Interviewer: Which surface does this antibody Fv cover on its target, a ferredoxin from Enterococcaceae?

The target sequence: MKCEIIPDRCIACGLCQTIAPEIFDYTDDGLVLFVGEPEATHEFIPESQQDAVIQSAKRCPSHAILYQNS

The starting design: VH: EVKLVESGGGLVAPGGSLKLSCAASGFTFDFNVMSWVRQTPEKRLEWVAYILIKVDIKYYPDTVKGRFTISRDNAKNTLYLQMSSLKSEDTAIYYCIRRLIKGNYWGQGTTLTVSS VL: DVLMTQTPLSLPVSLGDQASISCRSSQTDPELSPYLQVEWYLQKPGQSPKLLIYRSSNRESGVPDRFSGSGSGTDFTLKISRVEAEDLGVYYCFQNVYIPLTFGGGTKLEIK

The two are predicted to dock like this:
Amino acid sequence: MKCEIIPDRCIACGLCQTIAPEIFDYTDDGLVLFVGEPEATHEFIPESQQDAVIQSAKRCPSHAILYQNS
Amino acid sequence: EVKLVESGGGLVAPGGSLKLSCAASGFTFDFNVMSWVRQTPEKRLEWVAYILIKVDIKYYPDTVKGRFTISRDNAKNTLYLQMSSLKSEDTAIYYCIRRLIKGNYWGQGTTLTVSS
Amino acid sequence: DVLMTQTPLSLPVSLGDQASISCRSSQTDPELSPYLQVEWYLQKPGQSPKLLIYRSSNRESGVPDRFSGSGSGTDFTLKISRVEAEDLGVYYCFQNVYIPLTFGGGTKLEIK
């Protein structure tokens, strides 16, 4: 699974970190980023985290998180 | 020091228009989600508008959609709320909001009164 | 729209009392309600609202540990273990997930 984040769409709600804390974090300004890779816009998601990323994408109110099954 | 200073409130007749401004300082304005929240005379808090860092992405509740427009000028570190077709129900204190992951950070407010 | 109902509307207390404020969501859909998050704000007389609690249970920096937030799904609670004079004012909950974003109606904490 490949995940893309679009920080320009983020509304700073904090939900995706609550759902998938090992994958998502936020900049000091409250925009979504990937844990350990703060400049990346794309990451490969380990199998153990794929359900959490799917829920983060589905529940993001502004659609700032996208994923692609591979 | 982070500051949000609203201005432009006043007395307006029903059907009138008014533009509010919020001067922001002490943070990187361009990278923050900004918002307007109003407080009615009954002390109810109502979210009015969001504007994302991509300035063409805006959100409104149905109560103001089509009448209010949020905008920003990143060169001037200024947030705006253009209000038209004003109703007595729009009477409120309007707060400029810096939205962070932890929550809303509020200015001091500016008062709009819509009255005959 | 998700309505946030606060109870009580007015909460008279003596200093040193424990206080508890409830915020309940109208979003009862089991696919949506687990993802609700609330923030709690205190508006003291003559001031703008100030953040106390974020993501339902986390205290903002500088907020005393006598404040605690809890709850999930449709029911959220703010507790104050020992009320002090500086705690008086109006408390609001706010849900930050489902657009349009909505506040509770407020709970006035006042001396009895």
């Amino acid at each position: 699974m490949k995940c893309e984040i679009i920080p320009d769409r983020c509304i700073a709600c904090g939900l995706c970190q609550t759902i998938a804390p090992e994958i998502f974090d936020y900049t000091d300004d409250g925009l979504v980023l990937f844990v350990g890779e703060p400049e990346a816009t794309h990451e490969f998601i380990p199998e153990s985290q794929q359900d959490a990323v799917i829920q983060s994408a589905k529940r993001c109110p502004s659609h700032a998180i996208l994923y692609q099954n591979s | 020091e982070v500051k949000l200073v609203e201005s432009g409130g006043g007395l307006v007749a029903p059907g009138g228009s008014l533009k509010l401004s919020c001067a922001a300082s002490g943070f990187t304005f361009d990278f923050n989600v900004m918002s307007w929240v109003r407080q009615t005379p009954e002390k109810r808090l109502e979210w009015v508008a969001y504007i994302l860092i991509k300035v063409d992405i805006k959100y409104y509740p149905d109560t103001v959609k089509g009448r209010f427009t949020i905008s920003r000028d990143n060169a001037k570190n200024t947030l705006y709320l253009q209000m038209s077709s004003l109703k007595s129900e729009d009477t409120a204190i309007y707060y400029c909001i810096r939205r962070l992951i932890k929550g809303n950070y509020w200015g001091q407010g500016t008062t709009l009164t819509v009255s005959s | 729209d998700v309505l946030m109902t606060q109870t009580p509307l007015s909460l008279p207390v003596s200093l040193g009392d424990q206080a508890s404020i409830s915020c309940r969501s109208s979003q009862t859909d089991p696919e949506l309600s687990p993802y609700l998050q609330v923030e709690w704000y205190l508006q003291k007389p003559g001031q703008s609202p100030k953040l106390l609690i974020y993501r339902s249970s986390n205290r903002e920096s500088g907020v005393p540990d006598r404040f605690s937030g809890s709850g999930s799904g449709t029911d959220f609670t703010l507790k104050i273990s020992r009320v002090e004079a500086e705690d008086l004012g109006v408390y609001y909950c706010f849900q930050n997930v489902y657009i349009p974003l909505t506040f509770g109606g407020g709970t006035k904490l006042e001396i009895k």

Designer: It covers the loop from C10 to G14, the helical residues on either side, the stretch from Y26 to L31, and the area around R59. H: and L: mark the antibody's heavy and light chains, each numbered sequentially, and unprefixed residues are the target's. All structures and binding effects here come from computation, not measurement.

Interviewer: With the starting design as our template, does H:V33→L leave predicted binding unchanged?

Designer: Yes, essentially. In CDR-H1, leucine keeps valine's contact with I11 and reaches A12. New hydrogen bonds form elsewhere, but H:F31 and H:N32 lose D29, so the changes may cancel. Valine stays.

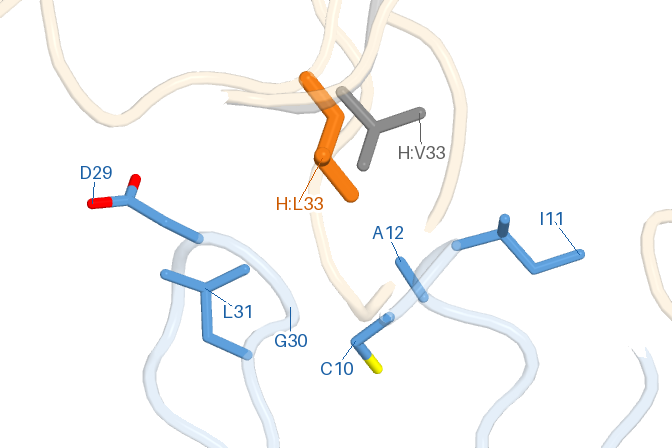
H:V33→L near I11, A12 and D29, with the old side chain gray, the new one orange and target residues blue. Here and below, any dashes link polar atoms that lie close in one sampled model; some don't hold up in repeat predictions, and the text doesn't count them.

Interviewer: Explain briefly how H:F31→S changes binding.

Designer: It boosts predicted binding. Both residues lie against D29, but a small polar side chain probably suits that carboxylate better than an aromatic ring. Neighboring H:N32 also shifts its hydrogen bond from D29's backbone to its side chain. This variant becomes the template.

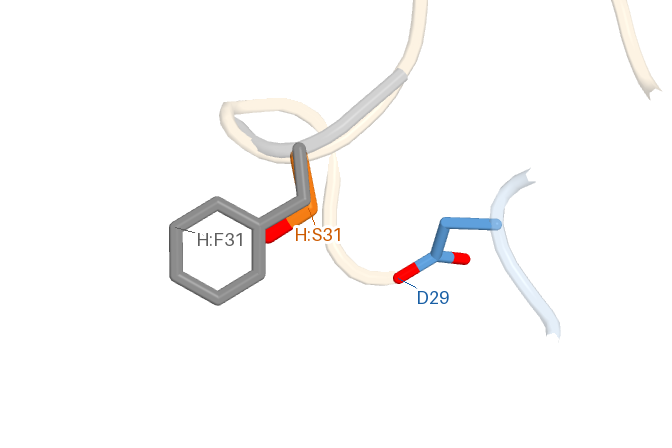
H:F31→S beside D29.

Interviewer: Is binding gained or reduced with H:I53→R?

Designer: Neither; the prediction is about level. In CDR-H2, isoleucine rests on D8 and L31. Arginine keeps L31 and forms a salt bridge with D8, while H:I57 loses R9. The charge pair brings no net benefit, and isoleucine stays.

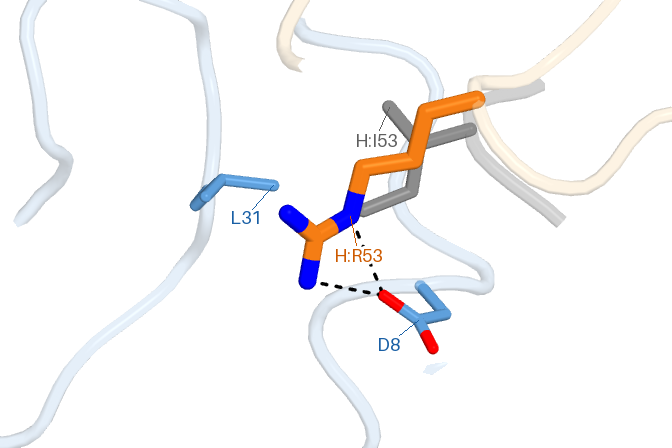
H:I53→R with D8 and L31.

Interviewer: True or false: H:I101→L strengthens binding.

Designer: False; predicted binding gets weaker. This CDR-H3 isoleucine fits against A12, G14 and Y26, whereas leucine keeps only Y26. Branching near the backbone seems to suit that surface, so the template keeps isoleucine.

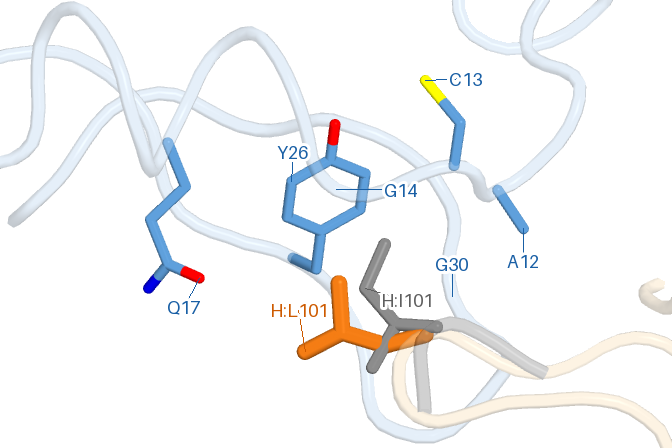
H:I101→L among A12, G14 and Y26.

Interviewer: Is the L:Q37→H variant predicted to bind more strongly?

Designer: No, more weakly. Both side chains hydrogen-bond to C13's backbone from CDR-L1, but histidine touches G14 instead of L15, and L:R55 loses its bond to Q17. The rigid ring may fit less well than flexible glutamine, which stays.

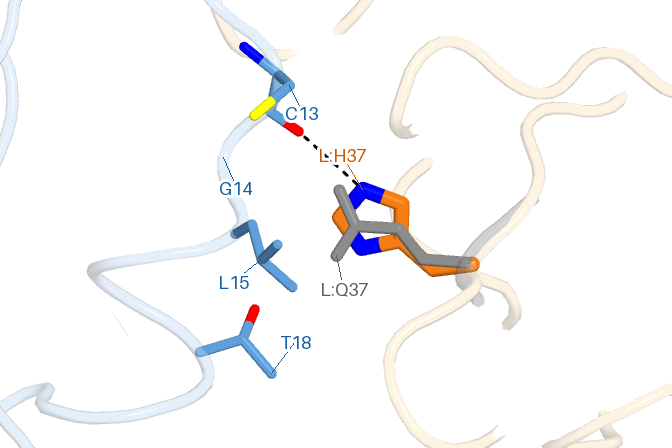
L:Q37→H near C13, G14 and L15.

Interviewer: Does H:K54→D leave binding unchanged?

Designer: Yes, the predictions are similar. This CDR-H2 lysine only grazes D8. Aspartate sits closer and makes a backbone-to-backbone hydrogen bond with it, though bringing two acids together may offset that. Lysine remains.

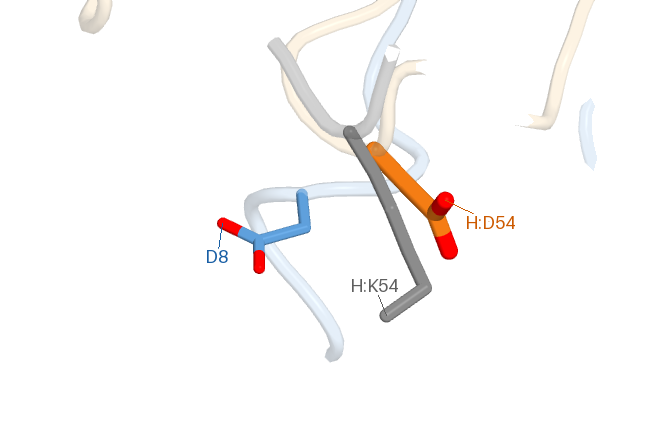
H:K54→D beside D8.

Interviewer: What does H:L52→I do to binding?

Designer: It erodes predicted binding severely. Both isomers contact R9 and I11 from CDR-H2. Elsewhere, H:I57 loses R9, H:S31 swaps packing for a hydrogen bond with D29, and H:Y50 bonds to I11's backbone. These shifts don't explain so large a drop. Leucine stays.

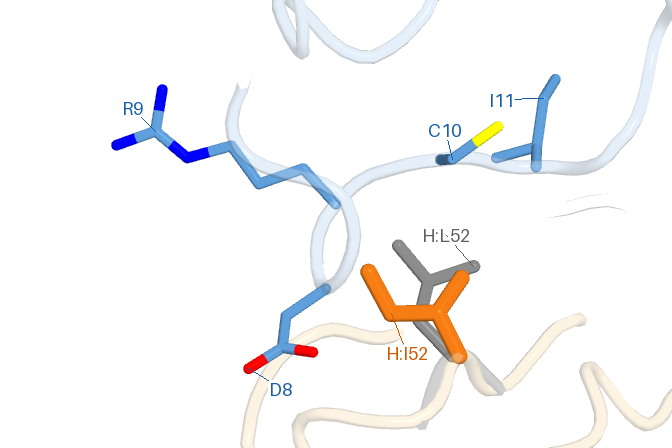
H:L52→I against R9 and I11.

Interviewer: Is binding gained or reduced with H:Y59→R?

Designer: Reduced, by the prediction. This CDR-H2 tyrosine leans on S62, while arginine merely brushes P61. H:I53 also loses L31, and H:I57 loses R9. The ring may help seat the loop, and it is kept.

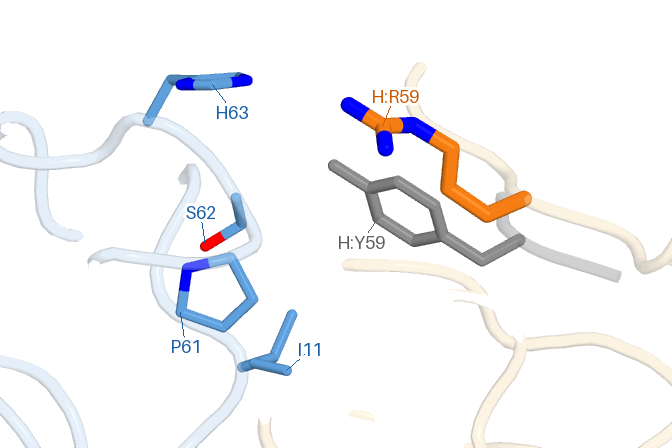
H:Y59→R near P61 and S62.

Interviewer: True or false: L:V97→W strengthens binding.

Designer: False; predicted binding is far weaker. Valine in CDR-L3 nestles against L15. With tryptophan, no reliable bound arrangement emerges, so its contacts are unknown. The large ring may simply lack room. Valine stays.

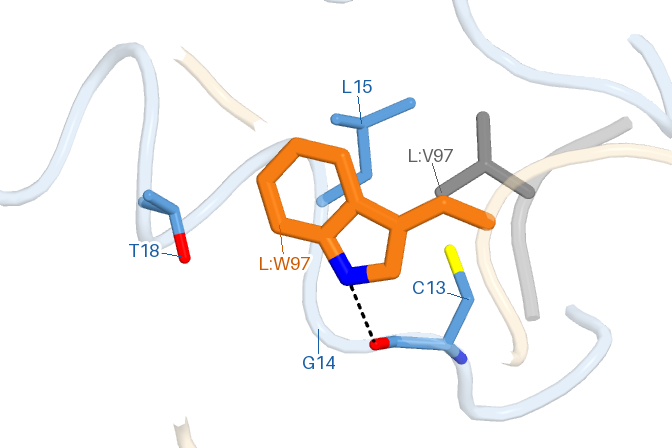
L:V97→W near C13 and L15.

Interviewer: Is the H:I53→L variant predicted to bind more strongly?

Designer: No, more weakly. Leucine holds L31 but lets go of D8, while H:N32 loses its bond to D29 and H:I57 loses R9. Isoleucine and arginine both reach D8 and L31, which suggests that spanning the pair matters. The template is unchanged.

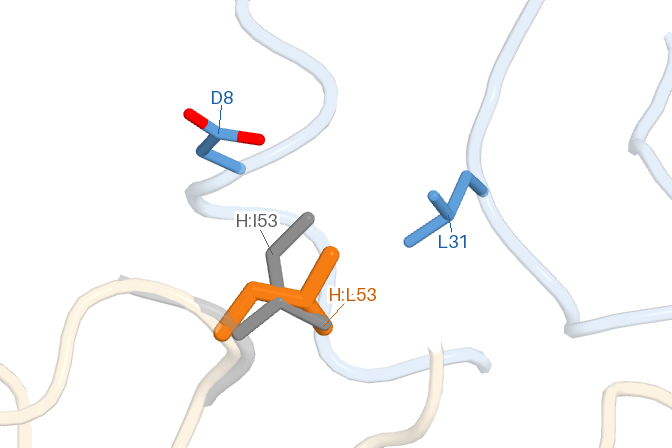
H:I53→L with D8 and L31.

Interviewer: Does H:S31→G leave binding unchanged?

Designer: No, predicted binding goes down. Serine sits against D29, whereas glycine hardly reaches D29 or L31, and H:I57 loses R9. With phenylalanine also behind serine, this position seems to need a small side chain rather than none. Serine stays.

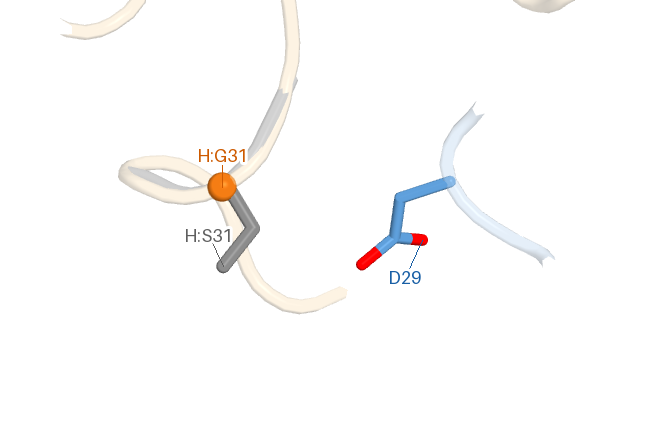
H:S31→G beside D29.

Interviewer: Explain briefly how L:R55→Q changes binding.

Designer: It boosts predicted binding. In CDR-L2, arginine lies against G14 and hydrogen-bonds to its backbone and to Q17. Glutamine keeps the backbone bond and trades Q17 for T18, while H:I101 gains G30. A shorter, neutral amide plausibly suits this uncharged polar patch. This is the new template.

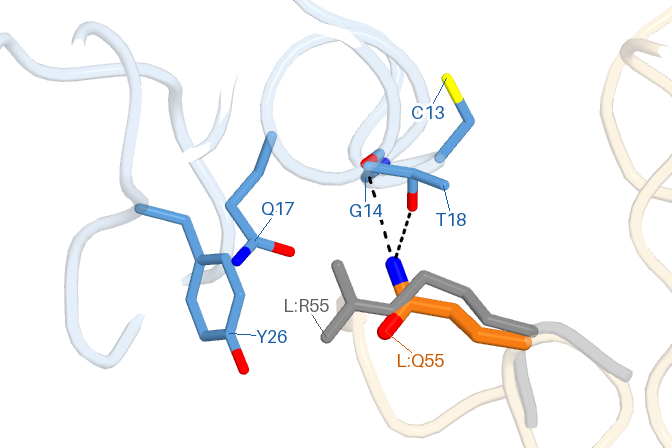
L:R55→Q near G14, Q17 and T18.

Interviewer: On this template, is binding gained or reduced with L:Q37→H?

Designer: Sharply reduced, in the prediction. Glutamine here bonds to both C13's backbone and T18, and touches L15. Histidine keeps only the C13 bond and shifts to G14, and L:E31 loses its salt bridge with R59. The ring apparently cannot serve both polar partners. Glutamine stays.

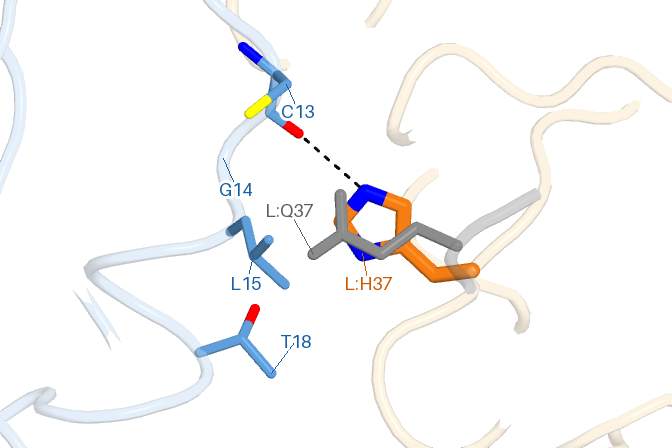
L:Q37→H among C13, G14, L15 and T18.

Interviewer: True or false: H:Y59→L strengthens binding.

Designer: False; predicted binding weakens. Tyrosine now only skims I11 and S62, and leucine skims I11 alone. Such light contacts explain little, though arginine's result also points to a preference for the ring. Tyrosine remains.

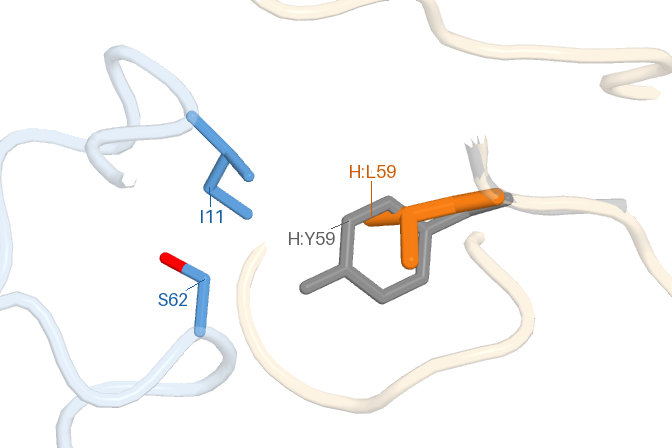
H:Y59→L near I11 and S62.

Interviewer: Is the H:Y50→S variant predicted to bind more strongly?

Designer: No, it appears comparable. Serine gives up this CDR-H2 tyrosine's contact with I11, but H:Y59 moves onto I11, perhaps compensating. The L:E31 salt bridge with R59 also disappears. The template keeps tyrosine.

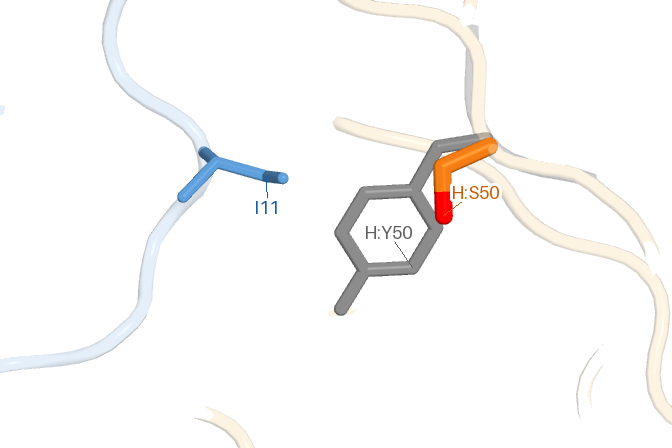
H:Y50→S beside I11.

Interviewer: Does H:R98→Q leave binding unchanged?

Designer: No, predicted binding goes up. This CDR-H3 arginine forms a salt bridge with D29, while glutamine makes no lasting target contact. H:R99 and H:I101 lose A12 and L:E31 loses its bridge to R59, though L:Q55 gains a hydrogen bond to Q17. The contacts don't readily explain the improvement; perhaps burying the arginine costs more than its bridge repays. This variant becomes the template.

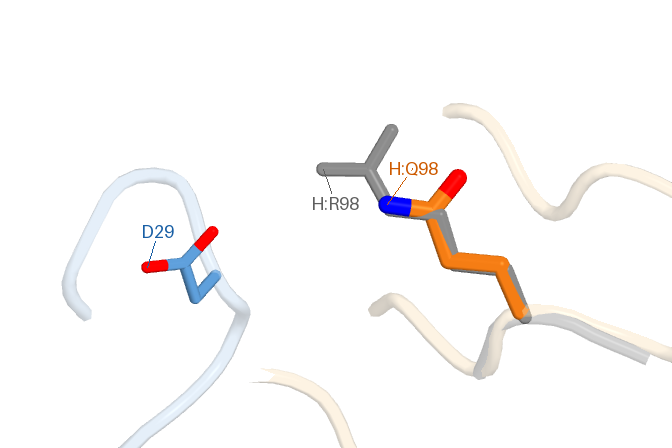
H:R98→Q near D29.

Interviewer: With that mutation in place, what does L:Q37→H do to binding?

Designer: It erodes predicted binding. Histidine again keeps the C13 backbone bond but lacks glutamine's bond to T18. Although L:N96 gains contact with C13, L:Q55 loses Q17 and L:V97 loses L15. The ring seems to unsettle its neighbors, so glutamine stays.

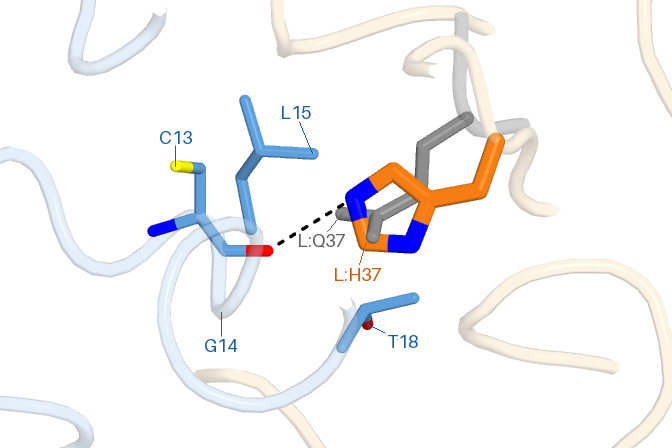
L:Q37→H near C13, L15 and T18.

Interviewer: Which design comes out best overall?

Designer: The template carrying H:F31→S, L:R55→Q and H:R98→Q. It is predicted to bind far better than the starting design, with a confidently modelled interface.

Its sequence: VH: EVKLVESGGGLVAPGGSLKLSCAASGFTFDSNVMSWVRQTPEKRLEWVAYILIKVDIKYYPDTVKGRFTISRDNAKNTLYLQMSSLKSEDTAIYYCIQRLIKGNYWGQGTTLTVSS VL: DVLMTQTPLSLPVSLGDQASISCRSSQTDPELSPYLQVEWYLQKPGQSPKLLIYQSSNRESGVPDRFSGSGSGTDFTLKISRVEAEDLGVYYCFQNVYIPLTFGGGTKLEIK

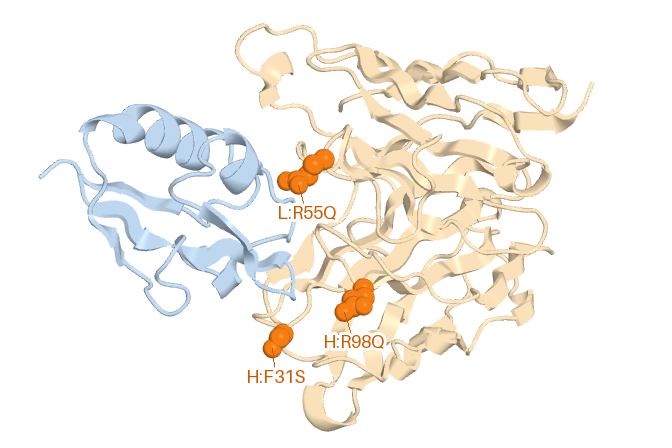
The whole final complex, with the target pale blue, the binder pale orange and the side chains that differ from the start as orange spheres.

Interviewer: So what does this target want from a binder?

Designer: The predictions favor closely fitted hydrophobic side chains around the cysteine-bearing loop: H:L52 on R9, C10 and I11, H:I53 across D8 and L31, H:I101 against C13, G14, Y26 and G30, and a compact L:V97 on L15. H:V33 and H:Y50 also cover I11 but tolerate the substitutions tried. L:Y35 covers L15, I19 and R59 throughout its packing, though it is never varied.

For the polar patches, they favor neutral side chains. L:Q37 and L:Q55 share hydrogen bonds to the C13 and G14 backbone, Q17 and T18. Near D29, a small H:S31 accompanies the hydrogen bond from H:N32, and glutamine does better than arginine at H:98.

They argue against swapping leucine and isoleucine at H:52, H:53 or H:101, and against glycine at H:31, arginine or leucine in place of H:Y59, histidine at L:37 and tryptophan at L:97. Nor do they reward a salt bridge for its own sake: the one added at D8 brings no predicted gain, and the best design does without the one at D29.